# Exploring nanobody swaps against an anti-sigma F factor antagonist

The target was the anti-sigma F factor antagonist from Eubacteriales: MKIECKKINRTLLVKLYGEIDHHYTEDIRDKIDREFNKQGCNNIILDFEDVGFMDSSGIGMIIGRYKIAQEKGGKACAFGLKDNAKRIFDMSGLNKLIACFQTKEEAINSI

The starting nanobody, numbered sequentially along its chain, was: QVQLVESGGGLVQPGRSLRLSCAASGYLVEFVEHAWYRQAPGKQRELVASITAGGSTNYADSVKGRFTISRDNGKNTVYLQMNSLKPEDTAVYYCNVPDGIYWGQGTQVTVSS

This is the structural model for those sequences.
Amino acid sequence: MKIECKKINRTLLVKLYGEIDHHYTEDIRDKIDREFNKQGCNNIILDFEDVGFMDSSGIGMIIGRYKIAQEKGGKACAFGLKDNAKRIFDMSGLNKLIACFQTKEEAINSI
Amino acid sequence: QVQLVESGGGLVQPGRSLRLSCAASGYLVEFVEHAWYRQAPGKQRELVASITAGGSTNYADSVKGRFTISRDNGKNTVYLQMNSLKPEDTAVYYCNVPDGIYWGQGTQVTVSS
């Protein structure tokens, strides 16, 4: 499990790698929150292109990041969801709240 | 939007029961872990009970056998049934998504003669 953050204007681009489960969710959440605040961002883009698996802890983590962006008056969106991660994302109802794109460019342009 | 709205608190006598509700919107409760926390005046917020997405439950020792956490997926609501209430249970009770670190507004429970 690996995570990389990059600032693009007032948007934090977060790339996630591997499997998102209860073993890693606290560390992921803490790093995103620190970078989001430190960089002065109000939007979040989650890159799932290299995520092969996600469980319920990942859903909870995403919900929290949506709320943090919302508190700053910003938006949260995602791209690259596939396989199991897309299935649980959609089944949980998050696809109705968080716009999901195929590519990084589409996600960046939506914000 | 995503919201958690707690309700069901009130003033009750020792030994009585209350049922707290946490109505969720924006996601389906069966896909996320939920917890109830409480905070008494002058004390730190403490875990009371939790329920995983798979339905496994956990309880603080101080409430085991008296409190039950549950959910109704059709109503998208998480419950805390509180039986045999004691003055020590007096607190503001909060519904929470532990993996997301966000909270409802809380509901006051007061157990007094």

All structures and outcomes here were predicted by computer, and none was measured.

## 1. A53S

The swap A53S, in the binder's CDR2, left the modelled interaction essentially unchanged. Alanine had only grazed target S56, whereas serine, with its added hydroxyl, formed a hydrogen bond to it. Binder V2 also gained a contact with target L97. A new hydrogen bond may do little more than replace one made with water, which could explain the flat result. The starting design remained the current lead.

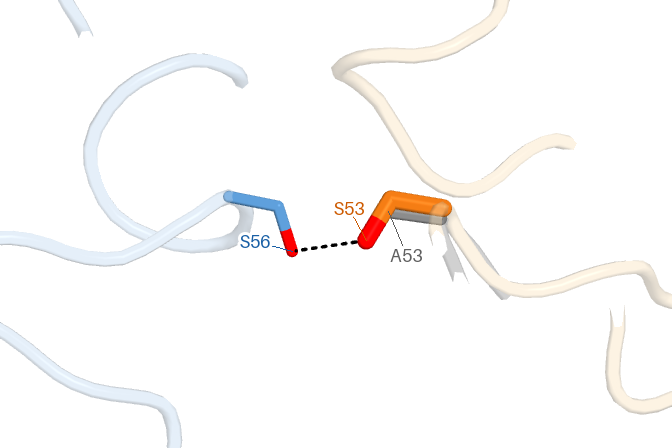
A53S beside target S56, with the old side chain in gray, the new one in orange and the target in blue. Dashes in these pictures mark polar contacts in a single prediction; a bond that most other predictions lack is treated as absent in the text.

## 2. G54D

With G54D, at the next CDR2 position, the modelled interface neither improved nor deteriorated. Glycine had made no lasting contact with the target, and aspartate made none either. The added negative charge apparently had no partner within reach, and the swap was not kept.

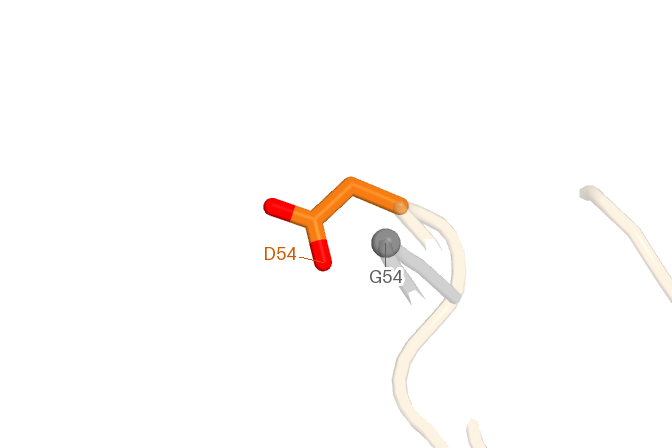
G54D, with no target residue near enough to be drawn.

## 3. G100W

G100W, in CDR3, made the modelled interaction weaker. Glycine had hydrogen-bonded through its backbone to target R65. Tryptophan's backbone bonded to target R29 instead, and the residue lay against target S56, I59, I63 and L94.

The whole binder shifted as well. Its Y27 left target I63 for S92 and L94, and its P98 gained a backbone hydrogen bond to target H22, while its V2 and V32 lost their contacts with target Y66 and I59, respectively. The large indole ring probably fitted only by displacing a better arrangement, so the current lead kept its glycine.

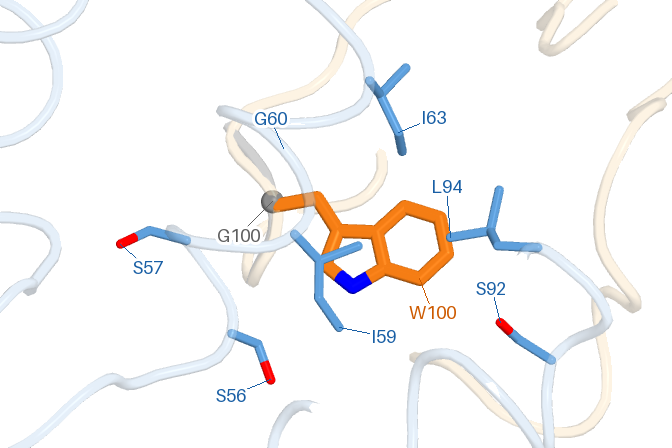
G100W, with the old binder laid onto the new pose, among target S56, S57, I59, G60, I63, S92 and L94.

## 4. L28T

The CDR1 swap L28T caused the modelled interface to deteriorate. Like leucine, threonine rested against target S92 and shared a backbone-to-backbone hydrogen bond with it, so the local contacts did not explain the decline. Farther away, binder V32 lost target I59. Binder D99 gave up its contact with target S57 and its backbone bond to target R29, gaining a hydrogen bond to target T25 and both packing and a salt bridge with R29. The variant was dropped.

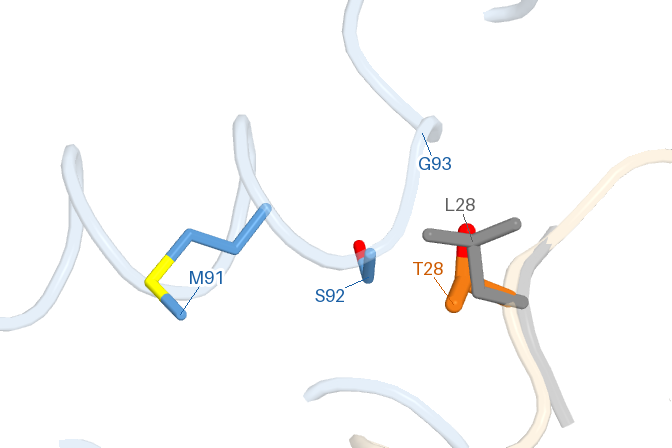
L28T next to target M91, S92 and G93.

## 5. V32M

After V32M, also in CDR1, the modelled interaction became much weaker. Valine had sat against the hydrophobic side chain of target I59, but with methionine the binder could not be placed reliably on the target. Both residues are nonpolar, so the likelier problem was shape: a long, flexible chain had replaced a short, branched one. Valine stayed.

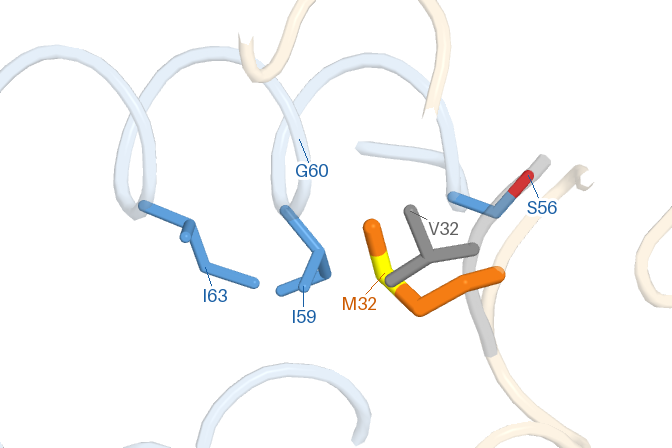
V32M with target S56, I59, G60 and I63.

## 6. G100L

Placing G100L in CDR3 gave a weaker modelled interaction than the current lead's. Leucine reached target I63 and K67, but glycine's backbone hydrogen bond to target R65 disappeared. Neighbouring binder D99 exchanged its contact with target S57 and its backbone bond to target R29 for a salt bridge with R29 and a bond to the backbone of target M61. Binder V32 moved from target I59 to I63. Leucine's bulk seemed to rearrange the loop at a cost that its packing did not repay, and it was not retained.

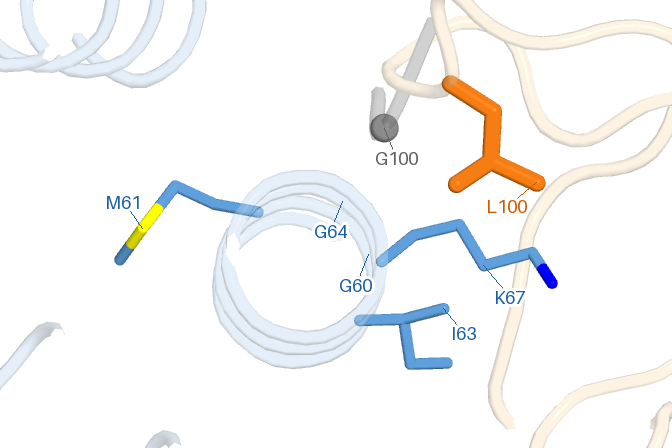
G100L among target G60, M61, I63, G64 and K67.

## 7. V97L

With V97L in CDR3, the modelled interface improved. Valine had only brushed target G60, while leucine, longer by one carbon, settled against target I63. In the framework, binder V2 also picked up a contact with the target's own L97. The extra reach probably let the binder cover more of the nonpolar surface on the target helix bearing I63. This variant became the current lead.

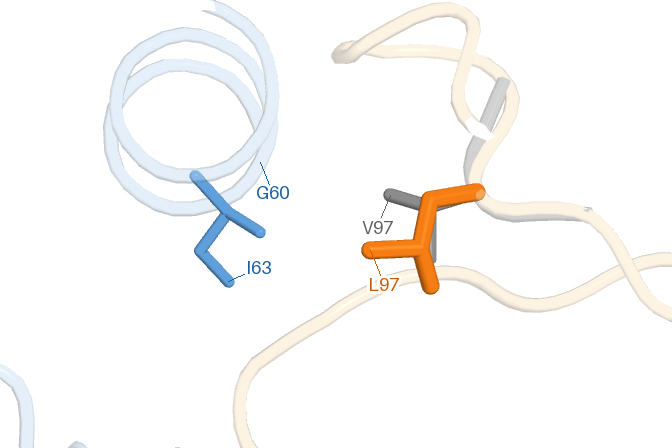
V97L beside target G60 and I63.

## 8. G100L

When G100L was added on top of V97L, the modelled interface deteriorated. Leucine touched target K67, and position 100 again lost its backbone hydrogen bond to target R65. Binder D99 switched its backbone bond from target R29 to R65 while coming to rest against R29, and binder Y102 reached target I68. Binder V2 and V32 lost their packing with target K67 and I59, respectively. A similar result in two backgrounds suggested that leucine itself fitted poorly here, and the current lead kept V97L alone.

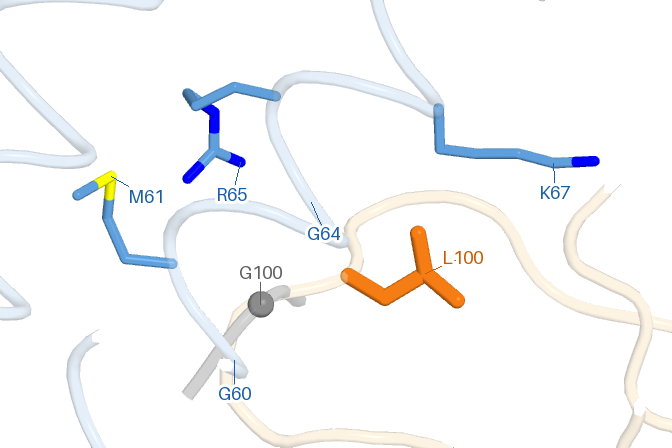
G100L with target G60, M61, G64, R65 and K67.

## 9. P98F

The variant carrying P98F, in CDR3, had a far weaker modelled interaction. Proline had made only glancing contact with target R29, yet with phenylalanine no dependable bound arrangement emerged. Because proline's ring restricts the backbone, it may have mattered mainly by shaping the loop for its neighbours. The swap was discarded.

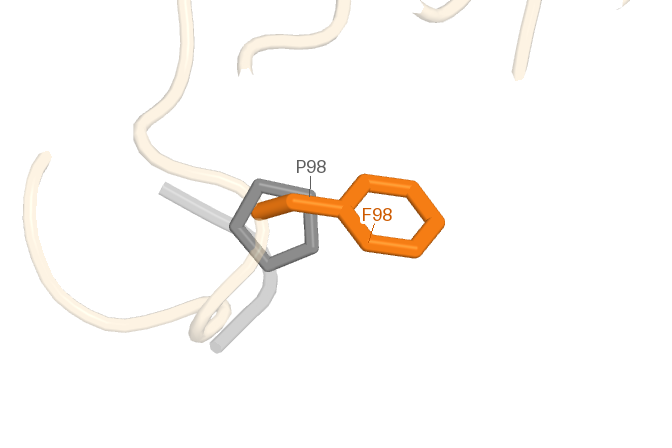
P98F, with no target residue close enough to be shown.

## 10. I101F

I101F, farther along CDR3, made no appreciable difference to the modelled interface. Phenylalanine leaned on target R29 as isoleucine had, and binder P98 gained a backbone hydrogen bond to the same arginine. Arginine's long side chain can lie against either an aliphatic group or an aromatic ring, which may be why the two served equally well. The current lead retained isoleucine.

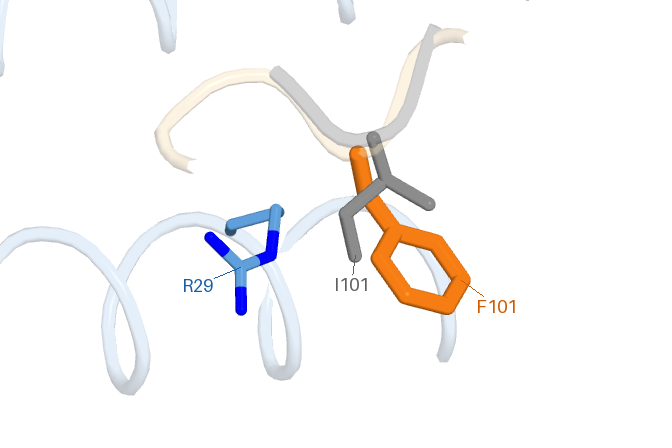
I101F next to target R29.

## 11. P98G

With P98G, the modelled interface deteriorated sharply. Proline's light contact with target R29 gave way to a complex whose geometry could not be predicted with confidence. Glycine adds no bulk, so crowding alone could not account for both this result and that of P98F. The two swaps shared the loss of proline's rigidity, supporting the inference that it held CDR3 in a useful shape. Proline was kept.

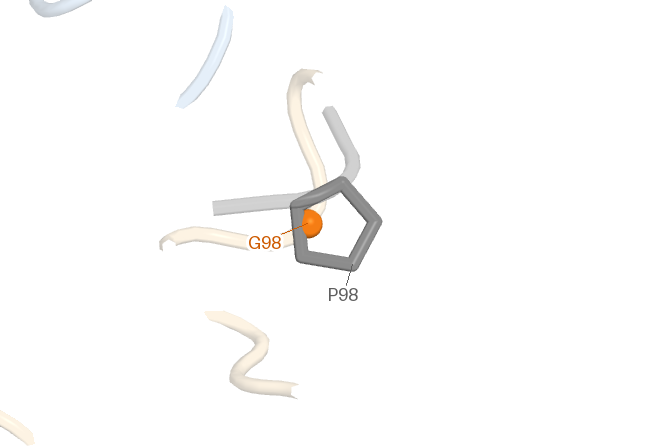
P98G, with no target residue within drawing distance.

## 12. L28N

The CDR1 swap L28N made the modelled interaction stronger. Asparagine preserved leucine's packing and backbone-to-backbone hydrogen bond with target S92, and added a hydrogen bond to the backbone of target M91. Threonine had also been polar but had made no such bond, so the benefit probably came from the reach and geometry of the amide. L28N+V97L became the current lead.

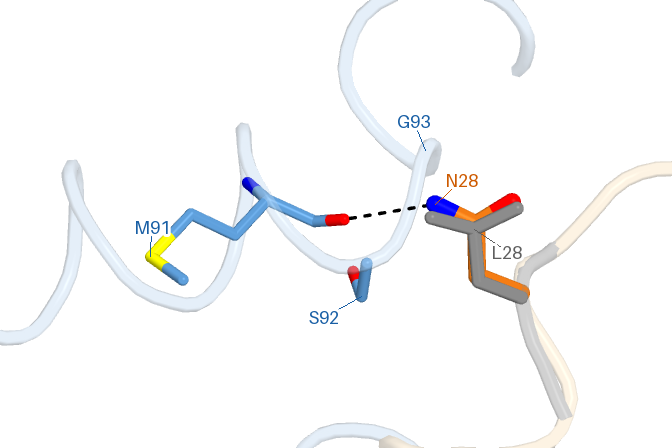
L28N beside target M91, S92 and G93.

## 13. L97Y

Introducing L97Y into the binder's CDR3 left the modelled interaction much weaker. Leucine had rested on target I63, whereas the tyrosine variant found no well-defined position on the target. A rigid ring tipped with a hydroxyl was plausibly too large or too polar for the space against this helix. Leucine remained in the current lead.

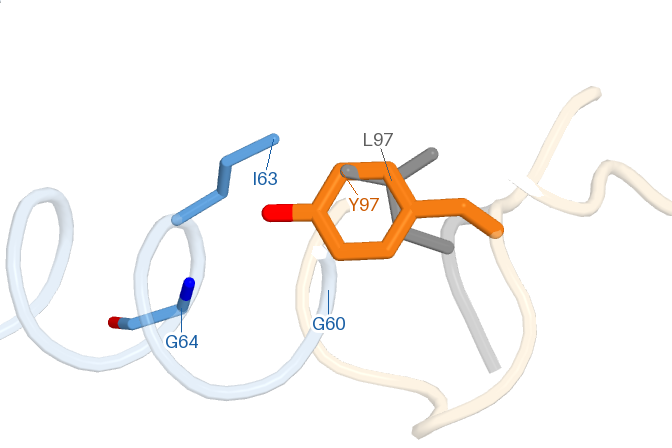
L97Y with target G60, I63 and G64.

## 14. G100A

After G100A in CDR3, the modelled interface improved. Alanine kept the backbone hydrogen bond to target R65 and added packing against target G60 and I63, although binder D99 lost its backbone bond to target R29.

Target G60 has no side chain and probably left a shallow space that a methyl group could fill. Leucine and tryptophan had also added packing from this position, but neither had preserved its bond to R65. L28N+V97L+G100A became the current lead.

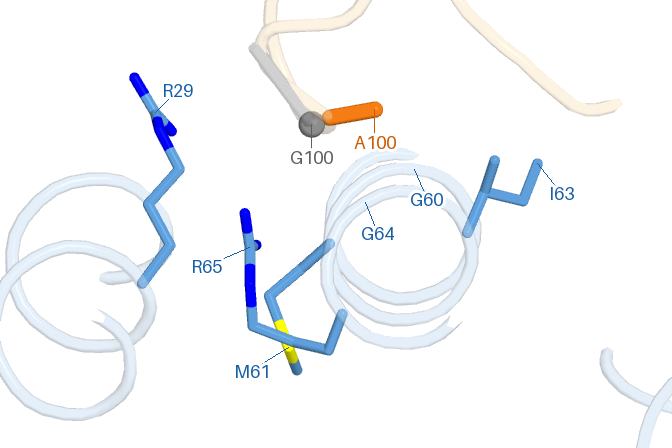
G100A among target R29, G60, M61, I63, G64 and R65.

## 15. G54D

Repeated on the current lead, G54D left the modelled interaction about as strong as before. Once more, neither glycine nor aspartate held a consistent contact with the target. The swaps in CDR1 and CDR3 had evidently not brought this CDR2 position into play, and G54D was not carried forward.

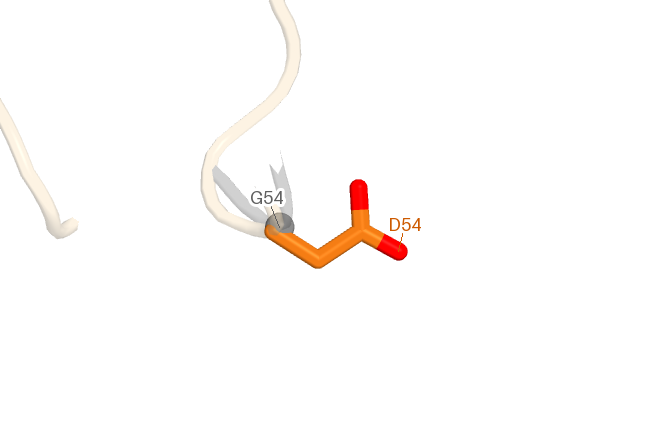
G54D, with no target residue sufficiently near to appear.

## 16. F31H

F31H, in CDR1, made the modelled interface deteriorate severely. Phenylalanine had covered target M91 and S92, but histidine held only M91. Binder V2 lost its packing with target K67, and binder D99 lost target S57 and G60. New contacts formed from binder V32, L97 and D99 to target I59, G60 and T25, respectively, without making up the difference. The smaller, more polar ring was probably a poorer partner for the greasy methionine side chain, and phenylalanine stayed.

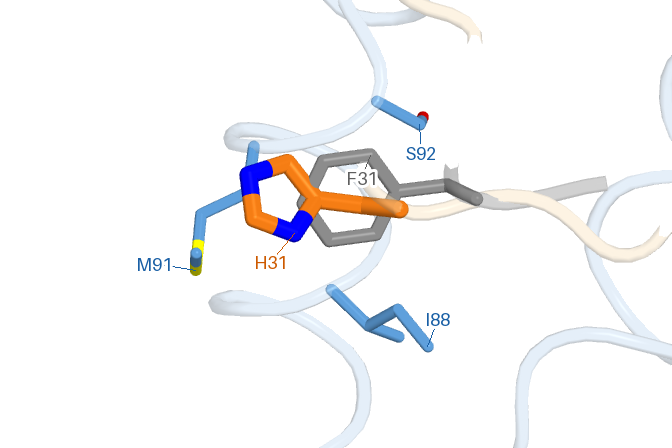
F31H next to target I88, M91 and S92.

## 17. L97D

With L97D in the binder's CDR3, the modelled interaction got far weaker. Aspartate lost leucine's contact with target I63 and merely skimmed G60, while binder A100 lost its packing with both. Binder V32 regained target I59, and binder D99 formed hydrogen bonds to target T25 and R29. A short, charged side chain is costly to remove from water and was likely a poor match for this nonpolar surface. The swap was rejected.

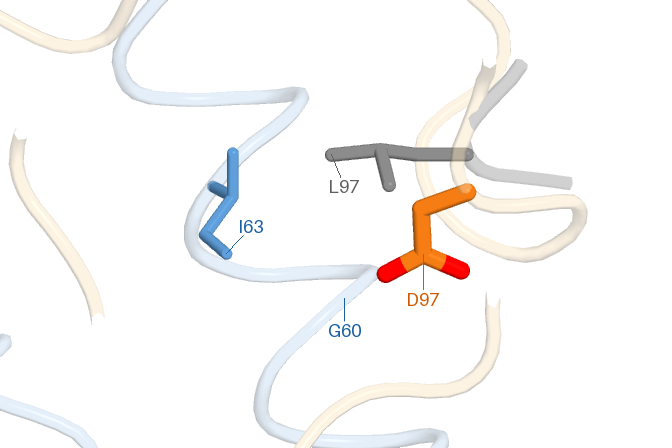
L97D beside target G60 and I63.

## The resulting design and what the predictions favored

The best design was L28N+V97L+G100A, with a confidently predicted interface and a modelled interaction far stronger than at the start: QVQLVESGGGLVQPGRSLRLSCAASGYNVEFVEHAWYRQAPGKQRELVASITAGGSTNYADSVKGRFTISRDNGKNTVYLQMNSLKPEDTAVYYCNLPDAIYWGQGTQVTVSS

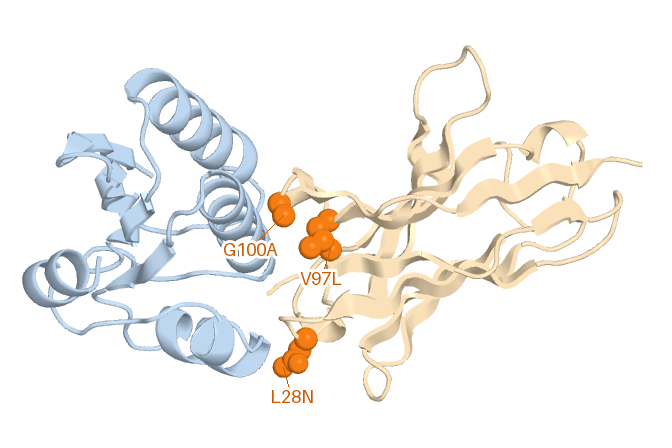
The whole final complex, with the target in pale blue, the binder in pale orange and the side chains that differ from the start as orange spheres.

The predictions favored a binder that gathered nonpolar groups around target I63, which was contacted by binder V2, Y27, L97 and A100. Binder position 97 did best with leucine, a medium-sized aliphatic residue, and position 100 with alanine, small enough to add packing while keeping the backbone bond to target R65. Around them, binder V2 also engaged target Y66, K67 and L97, binder Y102 met target K67, and binder D99 lay against target S57 and G60. Either isoleucine or phenylalanine at binder position 101 suited target R29.

At the patch formed by target M91 and S92, the predictions favored a hydrophobic aromatic ring at binder position 31 and an asparagine at 28 that could bond to the target backbone. They also favored keeping binder P98 and V32, possibly for loop shape, since neither was a main contact in the best design.

The predictions argued against bulk at binder position 100, tyrosine or aspartate at 97, histidine at 31, threonine at 28, methionine at 32 and replacing the proline at 98. The CDR2 swaps at 53 and 54 offered no predicted benefit. Overall, the favored swaps were modest ones that added a well-matched contact while leaving most of the existing interface in place.